# Reshaping a minibinder against a bacterial GYD family protein

A leucine projects from a helix of the target, a bacterial GYD family protein, offering a nonpolar foothold in the middle of the site occupied by a 64-residue minibinder.

Target sequence: MPTYVTLWKYTRDGLMDMKNTPERYEAVKKIISDAGGKLLSIYGLIGEYDVITIMEMPDEKVAASTVLRICSKGRIVSRTMTALSIDDFLKITKEV

Starting binder: SDELERLLDQVVEAKDPDELRAAMRAVLEFLNRKFGKEFIAEVSDDDPDFGGRVVSFRVVVRDD

Predicted complex (target, then binder):
Amino acid sequence: MPTYVTLWKYTRDGLMDMKNTPERYEAVKKIISDAGGKLLSIYGLIGEYDVITIMEMPDEKVAASTVLRICSKGRIVSRTMTALSIDDFLKITKEV
Amino acid sequence: SDELERLLDQVVEAKDPDELRAAMRAVLEFLNRKFGKEFIAEVSDDDPDFGGRVVSFRVVVRDD
Repeated sequence: MPTYVTLWKYTRDGLMDMKNTPERYEAVKKIISDAGGKLLSIYGLIGEYDVITIMEMPDEKVAASTVLRICSKGRIVSRTMTALSIDDFLKITKEV
Repeated sequence: SDELERLLDQVVEAKDPDELRAAMRAVLEFLNRKFGKEFIAEVSDDDPDFGGRVVSFRVVVRDD
């Protein structure tokens, strides 16, 4: 399955409701799993973004749909990028 | 609701990158109406190495 990196940032509404963060984490994990994906890693961030996730998803359509579903509550926004394994990335750099 | 689920199904069912972009835009227009905010998808898919596939996207609030 392809890998996606998503940087997440809370909206003002999301910040006002921070006490529900443990429930939101479990909900995100379930949403990803129900879509046929797998959450590989998640970190809280100190900086411009608030959370980073690394996940496997079946394809870019499912990844987009899943991220939009997570954002659909108006509490969080995101930037998603397709990630390559280091082995695949190194193959590309050798071809140049 | 039922409309959101239908719109999200259209994202999953997209047959090509243009349909995917349009379906994503439809979801965001729905969310913008619901929340009275201007959520914007910025879709970057101009990498020919991926056959025009969507390789990055953002869901943001326009007003900053």

That leucine, target L68, lay against M24, V27 and L28 of the binder's second helix. The binder's first helix ran past target S65 and R69, while its second strand and the preceding loop paired with the target backbone at S78, T80 and T82.

All structures and binding effects here were computed, not measured. Each mutant was made from the working design, the best sequence up to that point, and compared with it.

## 1. L8V + F39I

Once L8V + F39I was in the sequence, predicted affinity was far lower. Binder L8 had rested against target S65 and R69, and F39, on the binder's first strand, against target V77. The mutant could not be placed reliably. Both replacements are smaller and branch near the backbone, so either may have loosened the fit.

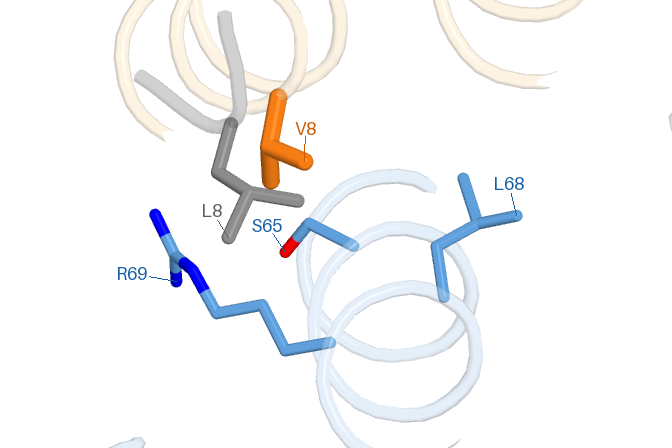
L8V is shown with the old side chain gray, the new one orange, and target S65, L68 and R69 blue. Dashes in these pictures mark polar contacts in a single prediction; the description keeps to bonds found in a majority of the models.

## 2. L8Y

In the presence of L8Y, modelled binding appeared diminished. Tyrosine still touched target R69 but exchanged S65 for L68. Elsewhere, binder F57 gained target A63, and binder F35 lost target G74. The ring may have been too bulky to sit as leucine had, nudging the rest of the interface.

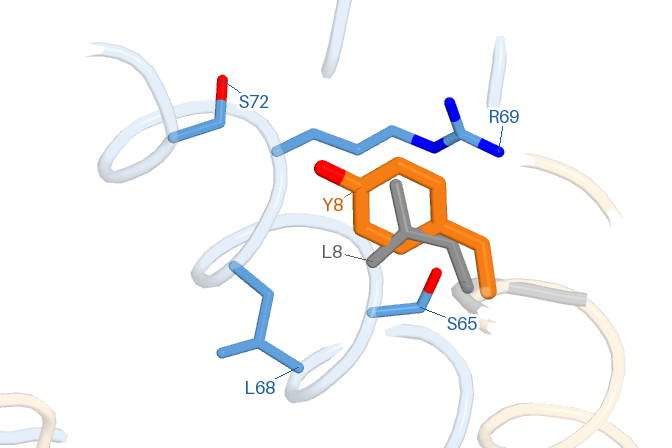
L8Y is shown beside target S65, L68, R69 and S72.

## 3. E5L + L8Q

The binder bearing E5L + L8Q fell far short of the working design in predicted binding. Leucine could not preserve the salt bridge from binder E5 to target R69, and glutamine put a polar amide where binder L8 had covered target S65 and R69. No dependable arrangement emerged, and either loss could have mattered.

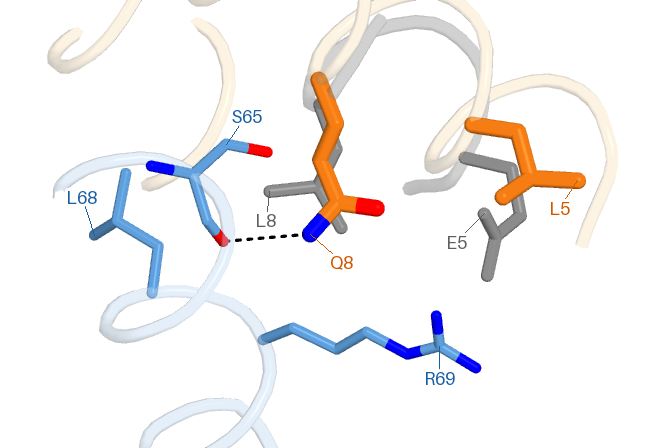
L8Q and E5L appear with target S65, L68 and R69.

## 4. F57G

With F57G in place, computed affinity dropped steeply. F57, on the binder's second strand, had laid its ring against target A64, V67 and T80 while hydrogen bonding to T80 through the backbone. The mutant's placement was uncertain. Glycine removes the ring and makes a strand more flexible, and both effects plausibly contributed.

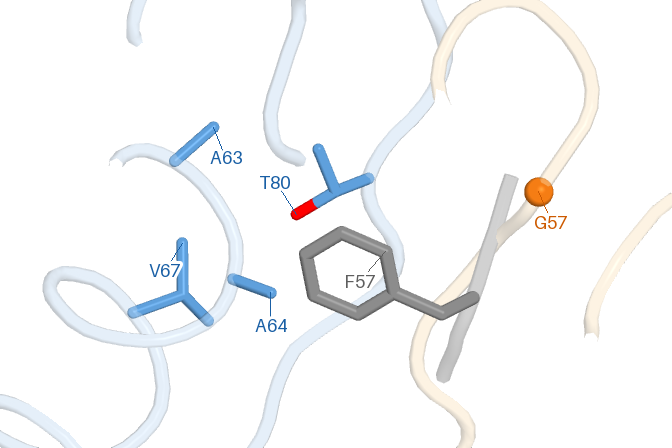
F57G is laid onto the earlier design's pose, beside target A63, A64, V67 and T80.

## 5. F57S

With F57S present, predicted binding appeared greatly diminished, and the binder again found no convincing position. Serine is less flexible than glycine, yet too small and polar to replace a ring against target A64, V67 and T80. This suggested that lost packing mattered more than added flexibility.

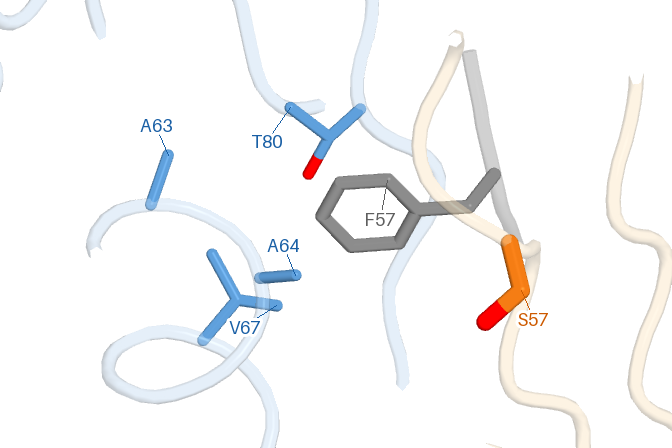
F57S is shown among target A63, A64, V67 and T80.

## 6. R53Y + F57W

The binder carrying R53Y + F57W was predicted to underperform the working design. Y53, in a binder loop, touched target E60 but lacked arginine's salt bridge to it. Binder W57 kept target A64 and T80 while trading V67 for A63, and binder V59 lost target C71. The missing charge pair or an oversized ring could each explain the decline.

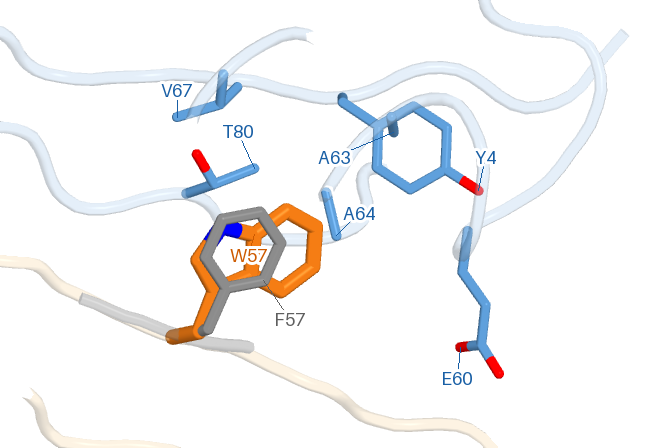
F57W appears with target Y4, E60, A63, A64, V67 and T80.

## 7. V11L + M24V

Once V11L + M24V was introduced, expected affinity was much lower. From the binder's two helices, V11 had met target A64 and S65, and M24 had met target A64 and L68. Lengthening one side chain and shortening the other may have spoiled their joint fit, though there was no trustworthy complex to inspect.

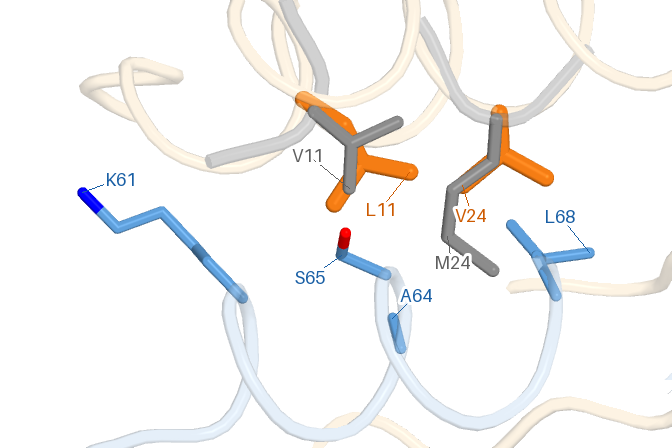
V11L and M24V are shown with target K61, A64, S65 and L68.

## 8. V55M + F57S

In the presence of V55M + F57S, computed binding appeared much weaker, with no well-defined placement. Binder V55 had hydrogen bonded to target T82 through its backbone, which methionine could in principle also do. Since F57S alone had caused a large drop, this mutant said little about methionine.

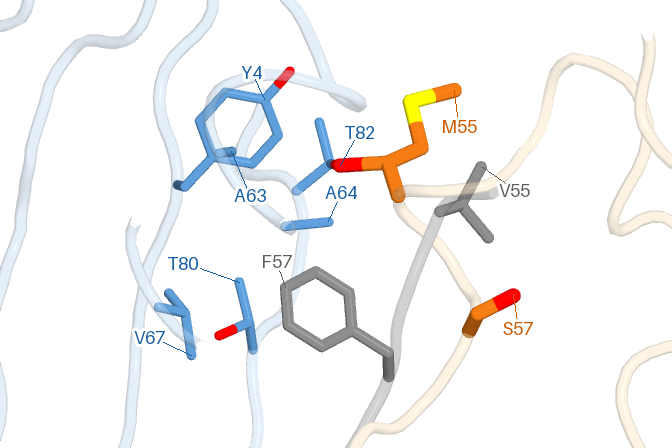
F57S and V55M appear with target Y4, A63, A64, V67, T80 and T82.

## 9. A14R + L31Y

The binder bearing A14R + L31Y trailed the working design in predicted binding. The backbone of binder A14 had hydrogen bonded to target K61, and binder L31 had leaned on target S72. Arginine might have repelled that lysine, or tyrosine crowded the serine, but the mutant's geometry was too uncertain to tell.

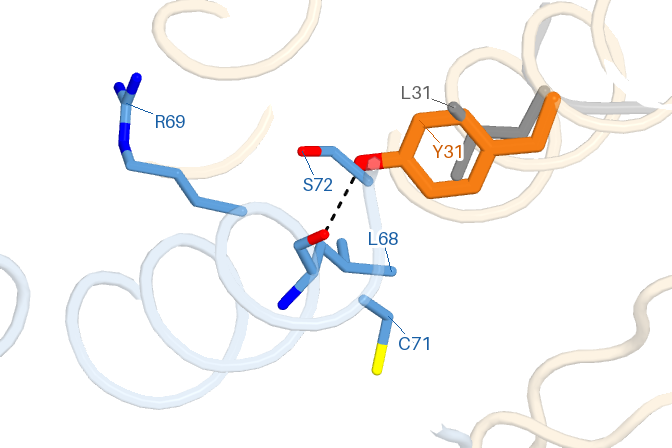
L31Y is shown near target L68, R69, C71 and S72.

## 10. L8Y + F57I

With L8Y + F57I in the sequence, modelled affinity fell sharply, and no reliable interface formed. Tyrosine at binder position 8 had already been unfavorable alone. Isoleucine is nonpolar and suits strands, but may have covered target A64, V67 and T80 less well than a flat ring.

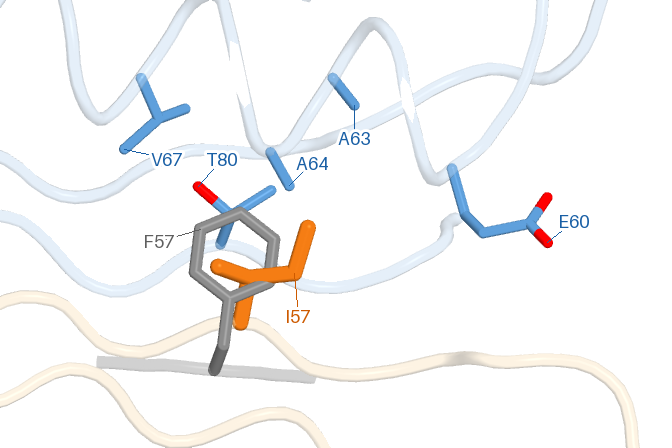
F57I appears with target E60, A63, A64, V67 and T80.

## 11. E5K + F57Y

In the presence of E5K + F57Y, predicted binding appeared essentially unaffected. Binder K5 lost the salt bridge to target R69 and found no lasting partner. Binder Y57 retained phenylalanine's contacts and added hydrogen bonds to the target backbone at A63 and A64. Binder L8 also gained a backbone hydrogen bond to target S65 and a contact with L68. Gains and losses may have cancelled, and the starting sequence remained the working design.

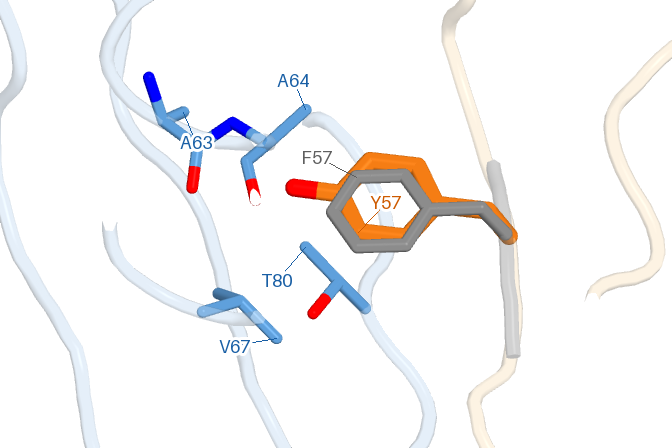
F57Y is shown among target A63, A64, V67 and T80.

## 12. F35H + V60T

The binder bearing F35H + V60T was predicted to outperform the working design, and replaced it. F35, on the binder's second helix, had lain against target S72, K73 and G74. Histidine kept the K73 contact and hydrogen bonded to the S72 backbone, a plausible match for a helix end, where carbonyls often lack partners.

Binder position 60 only grazed the target before and after. Binder V61 gained target V77, and binder L8 gained a backbone hydrogen bond to target S65. The histidine offered the clearer explanation, but neither substitution was tested alone.

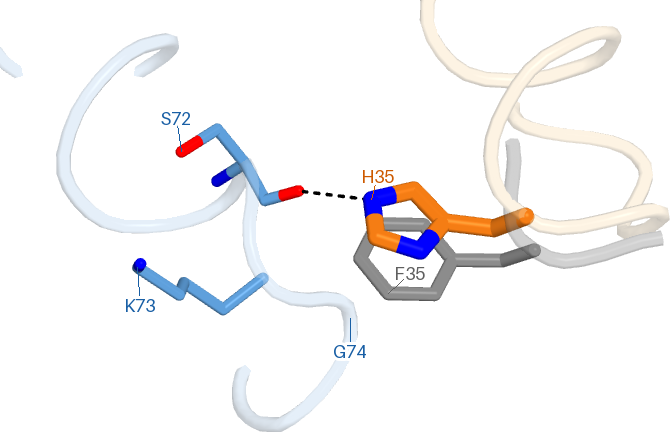
F35H appears beside target S72, K73 and G74.

## 13. A14D + S56N

Once A14D + S56N was added, computed affinity was far lower, and the binder's position became doubtful. Binder A14 had bonded through its backbone to target K61, and binder S56 had touched target M81. An acid near lysine would seem reasonable, so the old contacts did not explain the loss; a distorted loop or strand was one possibility.

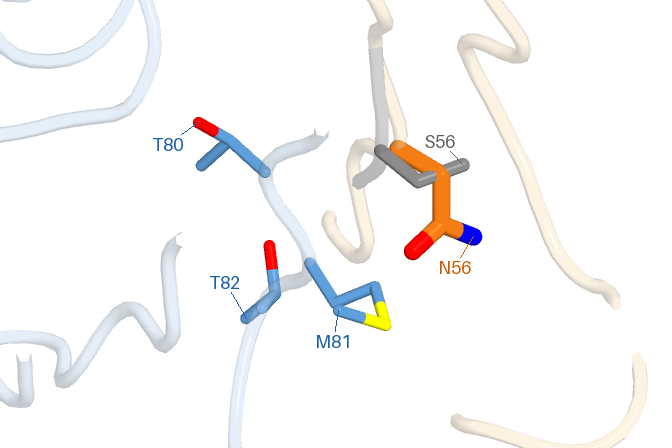
S56N is shown with target T80, M81 and T82.

## 14. F57Y

In the presence of F57Y, modelled binding appeared enhanced, and the substitution was kept. The ring still met target A64, V67 and T80, and the backbone pairing with T80 survived. Tyrosine added a hydrogen bond to the backbone of target A64, the likely source of the gain. This hinted that E5K had masked a benefit in mutant 11, although that mutant also lacked F35H + V60T.

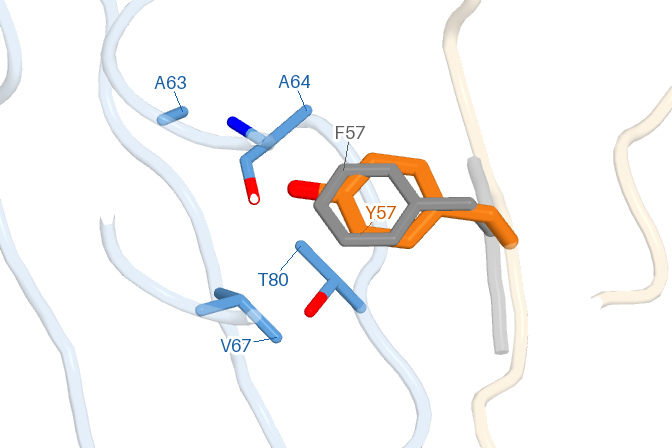
F57Y appears against target A63, A64, V67 and T80.

## 15. L8V

The binder bearing L8V fell far below the working design in predicted binding and could not be positioned with any certainty. Binder L8 had contacted target S65 and R69, with a backbone hydrogen bond to S65. Valine's shorter reach and poorer suitability for helices could both have contributed. L8V might therefore have sufficed to cause the drop in mutant 1.

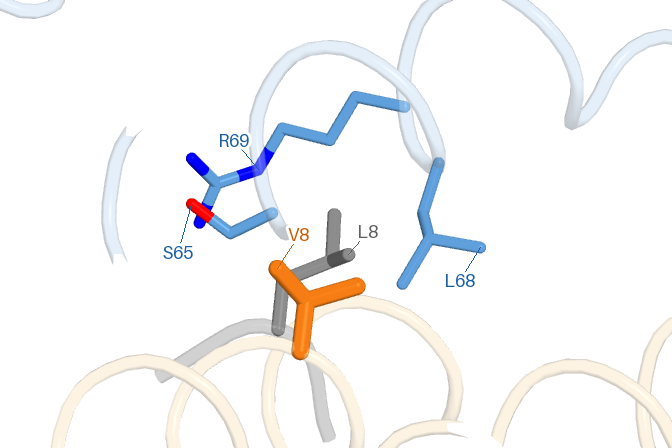
L8V is shown facing target S65, L68 and R69.

## 16. R58E + D63E

Once R58E + D63E was in the sequence, predicted affinity was higher, and both substitutions were carried forward. R58, on the binder's second strand, had pressed a positive charge against target R79. Glutamate turned that likely repulsion into a salt bridge. Binder position 63 had no persistent target contact before or after, making the charge reversal the likelier cause, though it was not isolated.

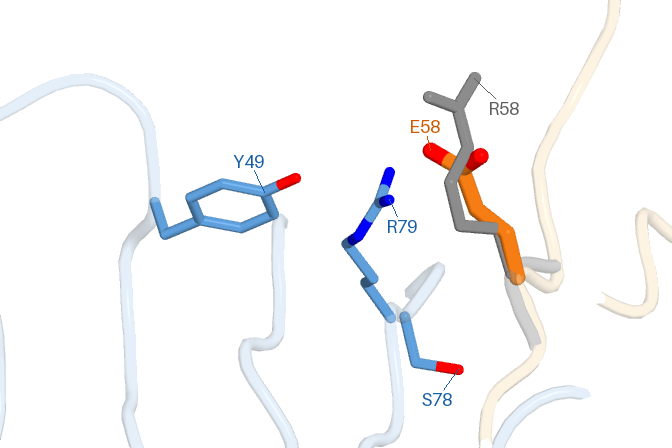
R58E appears with target Y49, S78 and R79.

## 17. F39W + V59I

With F39W + V59I present, computed binding appeared about the same, and the pair was not kept. Binder F39 had by now only brushed target C71 and G74, whereas tryptophan settled against both and V77. Binder I59 kept valine's contact with target C71 and backbone bond to S78, and added L68. Binder L4 also reached target S72. The contacts did not explain why this extra packing brought no benefit.

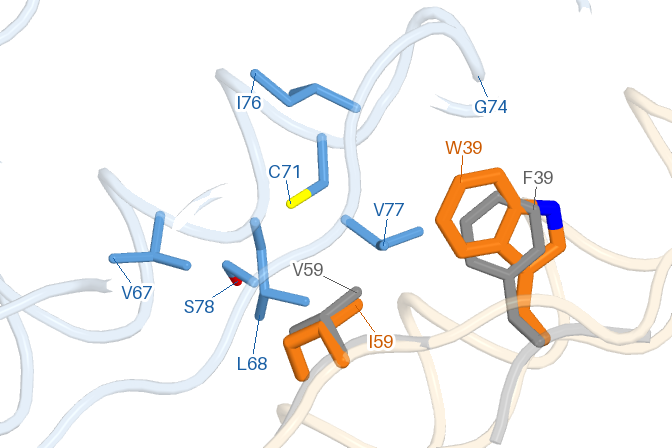
V59I and F39W are shown with target V67, L68, C71, G74, I76, V77 and S78.

## 18. N32S + V59I

The binder bearing N32S + V59I surpassed the working design in predicted binding and took its place. Binder I59 stayed paired with target S78, while its side chain exchanged target C71 for L68 and V77. Binder L4 gained target S72, and binder H35 and F39 both gained target G74, though binder L8 lost its hydrogen bond to target S65.

Isoleucine's extra carbon plausibly suited this nonpolar patch. Still, V59I had brought no net gain alongside F39W, and N32S may have acted indirectly through the binder's second helix, despite no sustained target contact before or after.

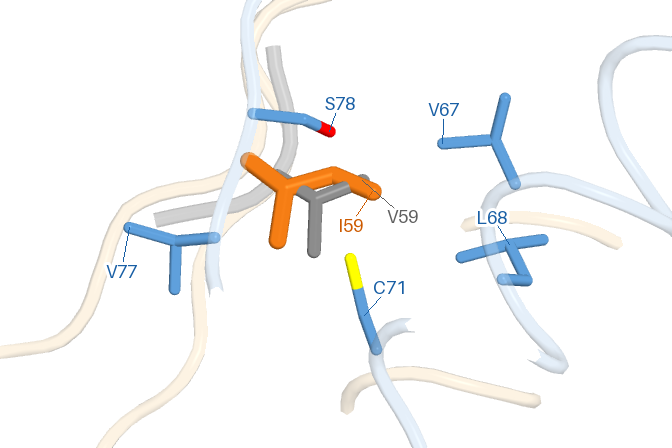
V59I appears among target V67, L68, C71, V77 and S78.

## The final design and what this target wants

Mutant 18 was the best design overall, predicted to bind far better than the start and with a confidently modelled interface. It carried N32S + F35H + F57Y + R58E + V59I + V60T + D63E.

Final binder: SDELERLLDQVVEAKDPDELRAAMRAVLEFLSRKHGKEFIAEVSDDDPDFGGRVVSYEITVRED

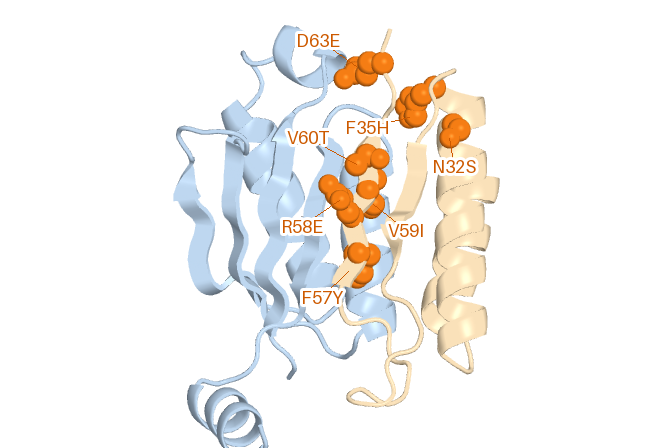
The final complex is shown with the target pale blue, the binder pale orange, and side chains that differ from the start as orange spheres.

The predictions favored a binder strand paired with target S78, T80 and T82, carrying an aromatic ring at position 57 against target A64, V67 and T80. Tyrosine did best, combining that packing with a hydrogen bond to the target backbone. Glycine and serine were strongly disfavored, while isoleucine and tryptophan appeared only in losing pairs.

Along the target helix, the predictions favored leucine at binder position 8 over both valine and tyrosine. The best design also used nonpolar V11, M24, V27, L28 and I59 to cover the surface around target A64 and L68, with binder H35 supplying a hydrogen bond at the helix end.

Around that core, the favored design matched charges: binder E5 with target R69, binder R53 with target E60, binder E58 with target R79, and binder K37 with target D13. Binder E63 also reached target T11 and R12 in the final model, though the value of those contacts was untested. Overall, the predictions favored keeping the charge pairs and the close fit at binder positions 8 and 57, while avoiding smaller side chains there and positive charges opposite the target's arginines.